The target was a bacterial FAD synthase, the enzyme that converts FMN into FAD. Its binding site combined a largely hydrophobic helical patch, a loop rich in glycine and arginine, and a polar corner lined with histidine, serine and threonine.

Target sequence: MSLPAFLGWPPAGTFTTGSAVTVGVFDGFHRGHEALVRRTVGHARRLGVPAVLVTFSPHPLNVLAPGAAPRQLMSVDDRVAHALSLGIDTVVVLPFTIELSVQPAADFVADGLVAALEVRQLVVGDNFRCGRGGEGDVARLTELGRSHGFGVEAVDLVEAAGQRCSSTEVRRRLACGDVAGARELLGRDDRRVLART

Starting minibinder, 82 residues: NLEEKLRKLFDEIAEADEFGEDSELFEKFLDLITEFVEEAKENGIDAQEFLQELFDDQIEKHNITPDEIEKFFSRAFGFDFN

Co-folded model of the target and the binder:
Amino acid sequence: MSLPAFLGWPPAGTFTTGSAVTVGVFDGFHRGHEALVRRTVGHARRLGVPAVLVTFSPHPLNVLAPGAAPRQLMSVDDRVAHALSLGIDTVVVLPFTIELSVQPAADFVADGLVAALEVRQLVVGDNFRCGRGGEGDVARLTELGRSHGFGVEAVDLVEAAGQRCSSTEVRRRLACGDVAGARELLGRDDRRVLART
Amino acid sequence: NLEEKLRKLFDEIAEADEFGEDSELFEKFLDLITEFVEEAKENGIDAQEFLQELFDDQIEKHNITPDEIEKFFSRAFGFDFN
């Protein structure tokens, strides 16, 4: 039985049959995030492998520019719990550092997704980027997937409440007292995010 | 030195007509930040503390919005922040 969460990349051999993986910060777990997770779990069940969510702590802006860092909508523990409730089998929490921020996308893929997770299917948003310079966009990841033997699915952005779902828009709605709009962006009545004074 | 180059380059990026849209300046920024992180590691310097102070100062100096800097750093350093 694999652990429900890891701090950092798990040891090689943890995922002997492979994995279906999604990557992101997932702060708030809005409708767009849940769409990614549902697709990831779907692939995991189709392939008979674990569904794995990779997230980060602290938030990248807390590392890069803490004065501009937004209020966190969910603790890392709440993100882990919510991911598991949606059918993710394991959460990987990567410490976010300056060194990670300048890592080439190819190295993130080779050392993390392939070596640690044995990824068979990667699921990301269609505007996803990773690695230094954001060089790991969907096209680059698809190319790397061909080289390493994994598939890549890009998922269309989700709109709700007249807007593209994003953690920034959830925060904006809550700051303005628009709890109903924030709830619509989340797609659920989640007190961990929506609670007010 | 790399510190002075970083400050000057970020001033140029922030003073452009549209923040962060000049691809040549952006690529210079990536090269310089990567070089700085590598050099700091070799010399036992805390790159994170220095870069945090530089970025916070520049954000305030140029009145860069949270949305603008989040977009810029997401582009520069990857990963879905949203």

All structures and binding outcomes described here were predicted computationally, and none was measured.

In the starting model, the binder's second helix lay against target Arg132 and Gly133, while its third and fourth helices covered the patch around target Leu61, Val63, Leu64 and Ile98. Its C-terminal tail reached target His30, His33 and Ser167. Each design was made from the parent sequence, meaning the best one up to that point.

The first design was V37A+E70D. Binder Val37, in helix 2, had rested on target Ile98 and Val102, while Glu70, in helix 4, touched target Leu61 and hydrogen-bonded to Thr168. The pair was predicted to impair binding and was dropped. Both shorter side chains only grazed the target, so lost reach was a likely cause, though neither replacement could be blamed alone.

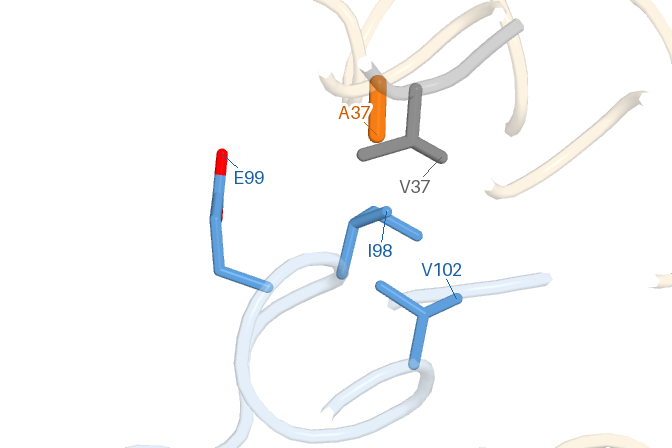
V37A beside target Ile98, Glu99 and Val102, with the old side chain gray, the new one orange and target residues blue. Each close-up shows one of several predicted models, with close polar atoms joined by dashes; a bond that most other predictions lack is treated as absent in the text.

F73L replaced a helix 4 ring that sat on target Leu61 and Leu64. Predicted affinity was about the same, and the parent sequence stayed. Leucine reached both target residues, suggesting that an aliphatic side chain could cover this spot about as well as an aromatic one.

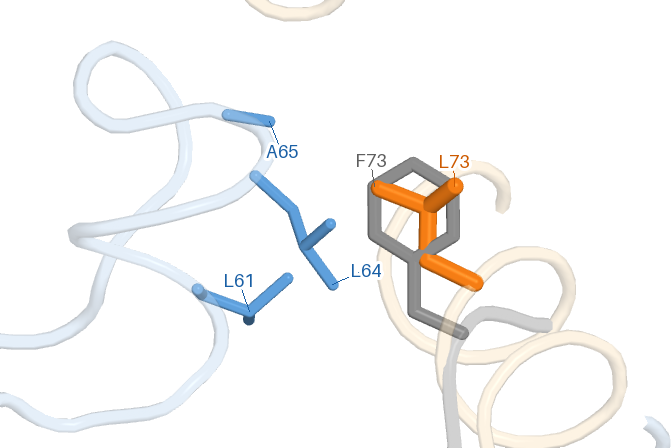
F73L with target Leu61, Leu64 and Ala65.

Q48R+F79P altered helix 3 and the tail. Binder Gln48 had contacted target Val63 and Ile98. Phe79 had nestled among target Phe56, Phe96, Leu100, Phe108 and Cys130, with a backbone hydrogen bond to Arg129. The design was predicted to bind worse and was discarded. Arg48 kept only Val63, while Pro79 met target Phe56, Pro60 and Phe96. Proline lacks both a large ring and a backbone NH, which may have mattered, but the two replacements were not separated here.

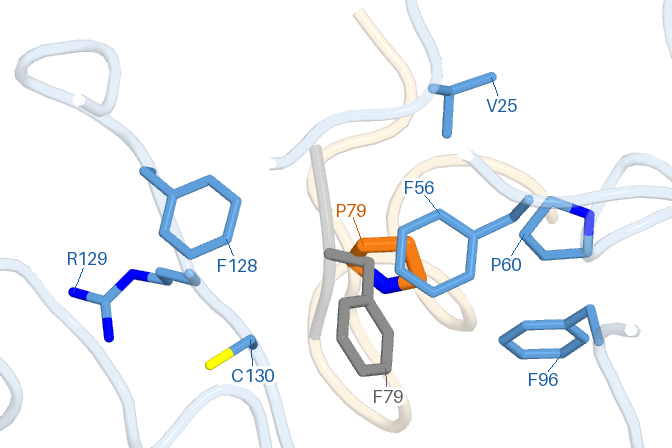
F79P among target residues including Phe56, Pro60, Phe96 and Arg129.

L30V shortened a helix 2 residue that touched target Gly133 and hydrogen-bonded through its backbone to Arg132. The modelled interaction got stronger, and this became the parent sequence. Val30 lay against both Arg132 and Gly133, although the backbone bond and binder Asp31's salt bridge to Arg132 were absent from this model. The compact, branched side chain may have fitted the target loop more closely.

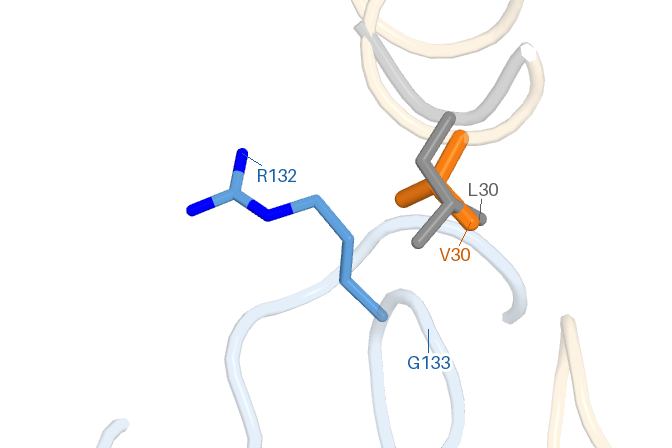
L30V next to target Arg132 and Gly133.

I59Y changed a helix 3 residue that only brushed target Ala65 and Ala68. The design was inferior by the score and was set aside. Tyrosine made similarly faint contact with target Leu64 and Ala65, so the interface offered no clear explanation.

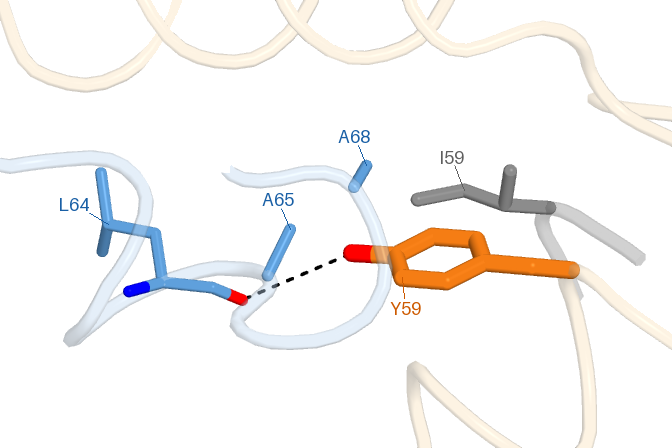
I59Y near target Leu64, Ala65 and Ala68.

In the tail, D80N neutralized a residue that leaned on target Phe128 and shared a backbone hydrogen bond with Val25. Predicted binding was essentially unchanged, and Asp80 was retained. Asparagine made the same contacts, which apparently did not depend on the charge.

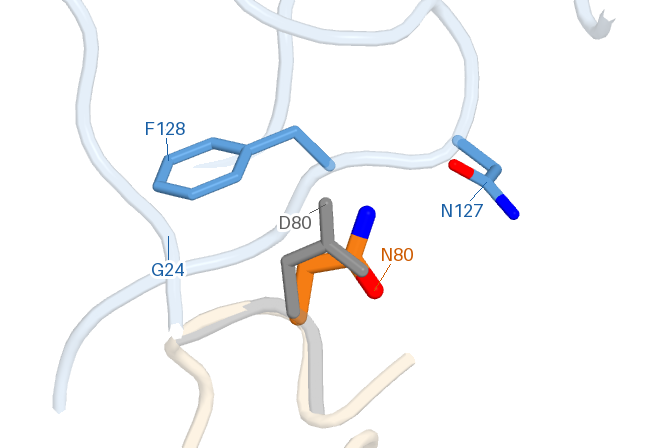
D80N with target Gly24, Asn127 and Phe128.

F26K+F81S exchanged two aromatic residues for polar ones. Binder Phe26, in helix 2, had touched target Gly133, and Phe81, in the tail, had covered target His59, Pro60, Leu61 and Leu64. The design was predicted to bind better, and both replacements joined L30V in the parent sequence. Lys26 hydrogen-bonded to the Gly133 backbone, despite lying near the like charge of target Arg129, while Ser81 had no lasting contact. Binder Phe79 now met Pro60 and Leu61, and Phe77 gained target Val102. Repacking of the remaining rings may have helped, as may the new hydrogen bond, but the credit could not be divided.

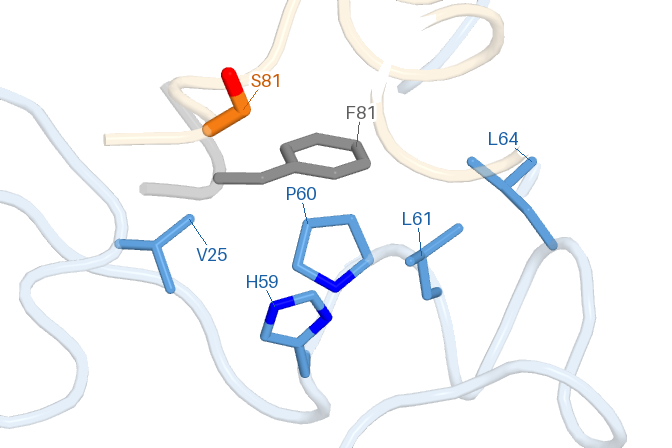
F81S beside target His59, Pro60, Leu61 and Leu64.

A76E put an acid in helix 4, where alanine had made a backbone hydrogen bond to target Gly133. Predicted affinity was lower, so alanine stayed. Glu76 formed a salt bridge with target Arg129 and backbone bonds with Gly133 and Gly134, but binder Phe79 lost target Pro60 and Leu61. The added polar contacts perhaps failed to repay the disturbed packing and the cost of desolvating a charge.

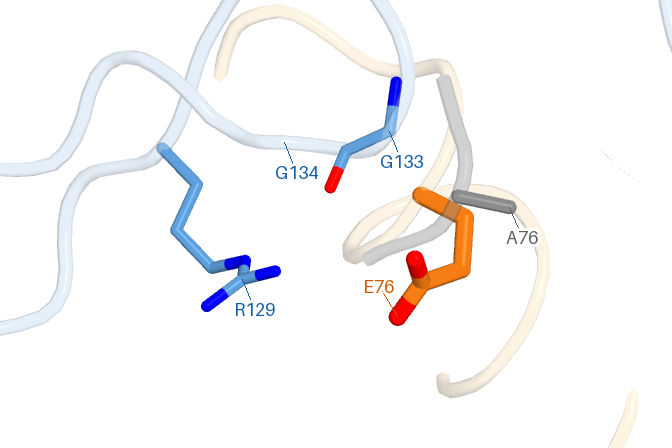
A76E with target Arg129, Gly133 and Gly134.

Both replacements in Q48M+I59Q lay in helix 3, where Gln48 contacted target Val63 and Ile98 and Ile59 skimmed Ala65. The modelled interaction got weaker, and neither was kept. Met48 had the same partners and Gln59 remained peripheral, leaving the decline unexplained by the contacts.

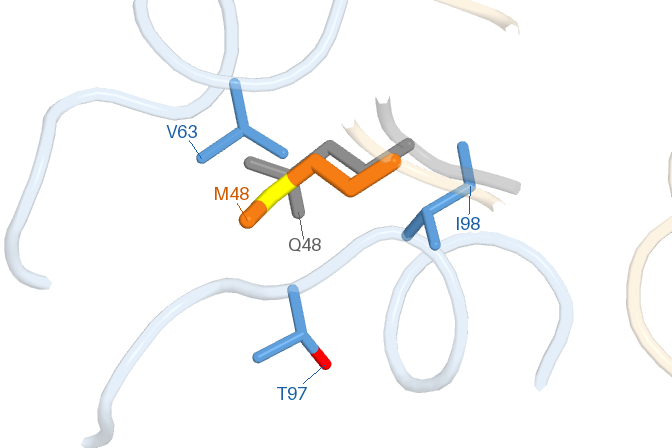
Q48M against target Val63, Thr97 and Ile98.

F79P was then tried alone, with binder Phe79 now resting on target Pro60, Leu61 and Leu64. It was predicted to impair binding and was rejected. Proline kept Pro60 but traded the leucines for target Phe56 and Phe96, and binder Asp80 came away from target Phe128. A small, rigid residue probably could not cover the same patch or let the tail settle as before.

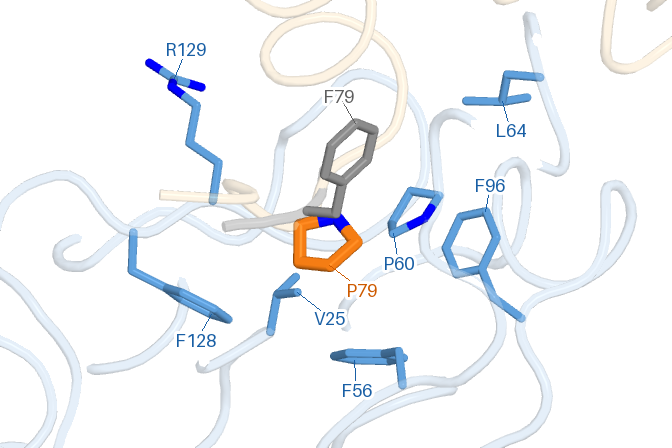
F79P with target residues including Pro60, Leu64, Phe96 and Phe128.

G78N added a side chain at the start of the tail, where glycine lightly touched target Arg129, Cys130, Gly131 and Gly134. The design was predicted to bind worse, and glycine remained. Asn78 gained no firm contact, while binder Asn82 lost backbone hydrogen bonds to target His33 and Ser167. Glycine's conformational freedom may have helped to position the end of the chain.

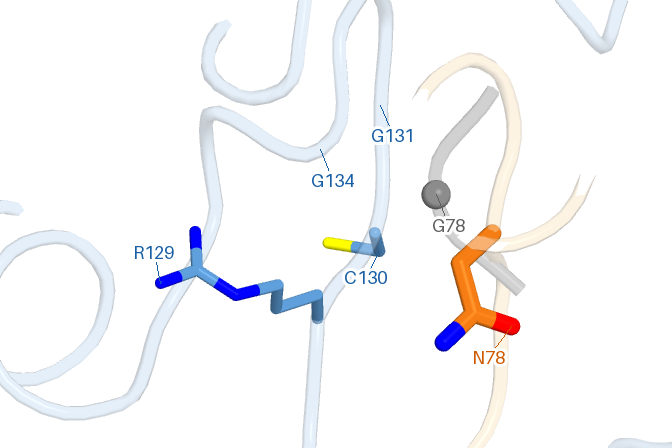
G78N along target Arg129, Cys130, Gly131 and Gly134.

E70Y replaced the helix 4 glutamate that touched target Leu61 and hydrogen-bonded to Thr168. It was comparable by the score and was not adopted. Tyrosine kept Leu61, reached target Pro70, and both touched and hydrogen-bonded to His59, plausibly an even trade for the Thr168 bond.

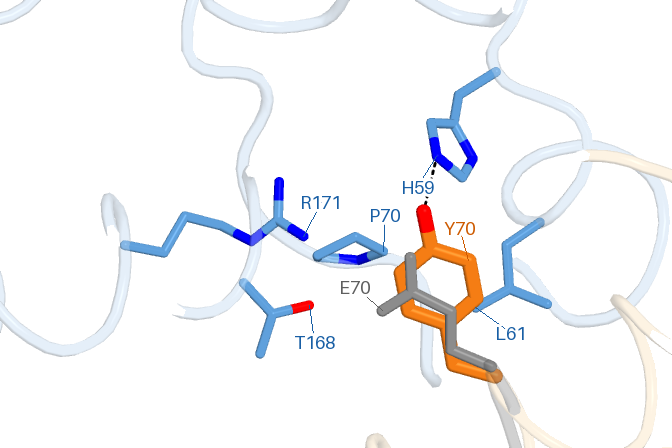
E70Y among target His59, Leu61, Pro70 and Thr168.

F77N placed a small amide in helix 4, where the ring had lain against target Leu64, Ser101 and Val102. Predicted affinity was far lower, and the design was discarded. Asn77 hydrogen-bonded to the backbone of target Pro60, but binder Ala76 lost its bond to target Gly133, and Phe79 lost target Leu61 and Leu64. The ring seemed to support its neighbors as well as burying hydrophobic surface itself.

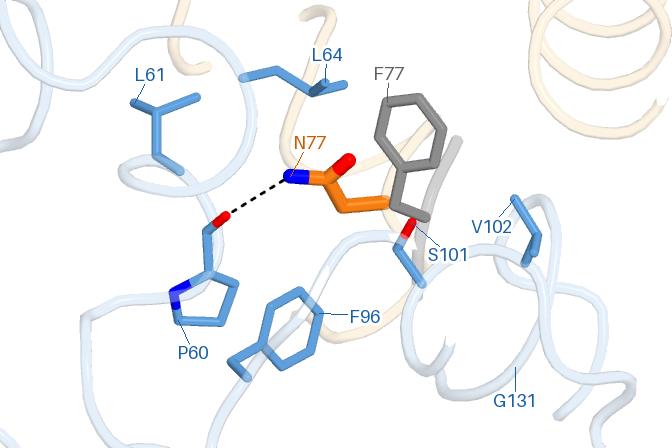
F77N with target residues including Pro60, Leu64, Ser101 and Val102.

Q52N+F79P paired the tail proline with a shorter amide in helix 3. Binder Gln52 had touched target Val63 and Pro66 and hydrogen-bonded to the Val63 backbone, while Phe79 covered target Pro60, Leu61 and Leu64. The modelled interaction got weaker, so the parent sequence stood. Asn52 bonded to the backbones of Val63 and Leu64, and Pro79 again gave up the leucines. Proline was the likelier cause, since it had been unfavorable alone.

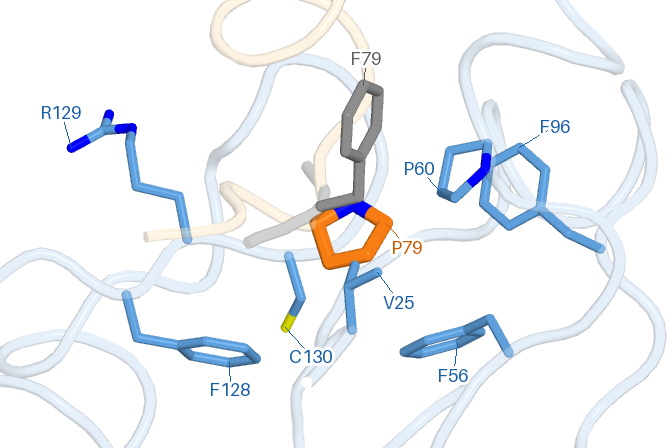
F79P near target Phe56, Pro60, Phe96 and Phe128.

K26Q removed the helix 2 charge near target Arg129, where lysine had hydrogen-bonded to the Gly133 backbone. Predicted affinity hardly moved, and lysine was kept. Glutamine only grazed Gly133. Relief of repulsion may have offset the lost bond, or neither may have counted for much.

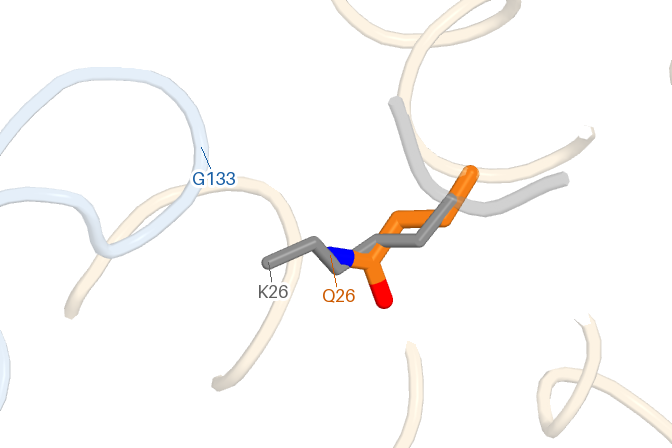
K26Q beside target Gly133.

R7Y+Q52N changed binder Arg7, a helix 1 residue with no stable target contact, and Gln52, which lay on target Val63 and Pro66. The design was predicted to bind about equally well and was not carried forward. Tyr7 stayed out of the interface, while Asn52 kept Pro66 and bonded to the target backbone at Val63 and Leu64. This supported the idea that proline had caused the decline in Q52N+F79P.

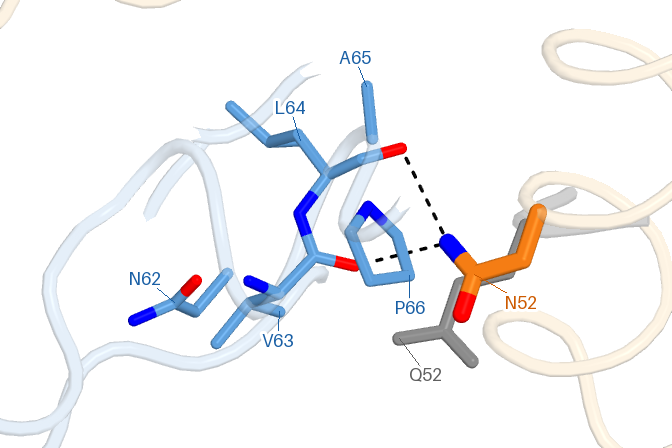
Q52N along target Asn62 through Pro66.

F77S put serine in place of the helix 4 ring that contacted target Leu64, Ser101 and Val102. The design was predicted to bind far worse and was dropped. Serine made only glancing contacts, and binder Ala76 and Phe79 suffered the same losses as with asparagine. Both results pointed to a need for hydrophobic bulk here.

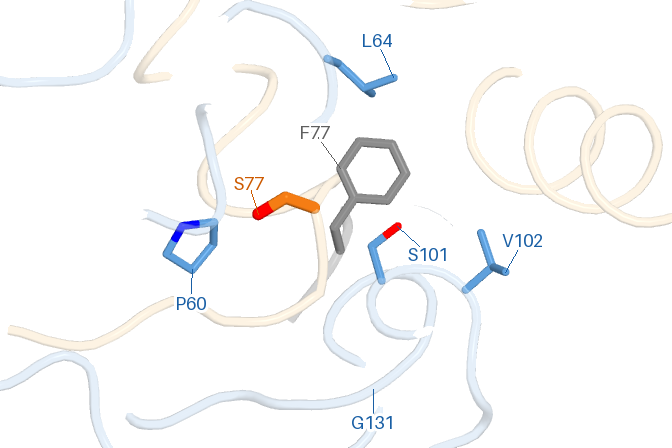
F77S with target Pro60, Leu64, Ser101 and Val102.

Q52S trimmed the helix 3 glutamine that touched target Val63 and Pro66 and bonded to the Val63 backbone. The modelled interaction was about as strong as before, and the parent sequence was retained. Serine kept only Pro66, while binder Gln48 gained a hydrogen bond to the backbone of target Ile98. The Val63 bond appeared to be dispensable or readily compensated.

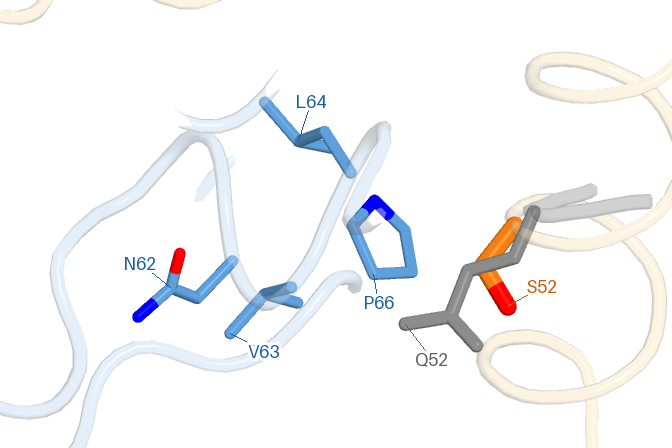
Q52S near target Asn62, Val63, Leu64 and Pro66.

The best design overall was F26K+L30V+F81S. It was predicted to bind better than the starting sequence, with a confidently modelled interface in which binder Asp31 again formed its salt bridge to target Arg132.

Final sequence: NLEEKLRKLFDEIAEADEFGEDSELKEKFVDLITEFVEEAKENGIDAQEFLQELFDDQIEKHNITPDEIEKFFSRAFGFDSN

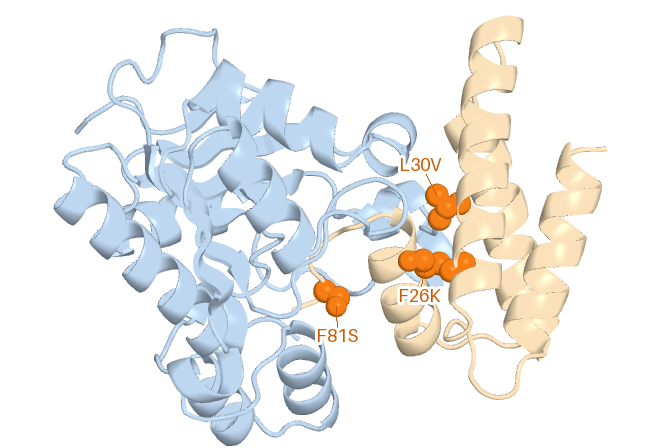
The whole final complex, with the target pale blue, the binder pale orange and side chains that differ from the start as orange spheres.

Above all, the predictions favored a large hydrophobic side chain at binder position 77, against target Leu64, Ser101 and Val102. They also favored Gly78 followed by Phe79, whose ring covered target Pro60, Leu61 and Leu64. Facing target Arg132 and Gly133, valine was preferred to leucine at binder position 30. Lys26 and Ser81 were favored as a pair over two phenylalanines, although glutamine served about as well at 26.

There was room for leucine at binder position 73, tyrosine at 70, asparagine at 80 and smaller polar residues at 52. The predictions argued most strongly against small polar residues at 77, and also against proline at 79, asparagine at 78, tyrosine at 59, shortening 37 and 70 together, and glutamate at 76, even though it added a salt bridge.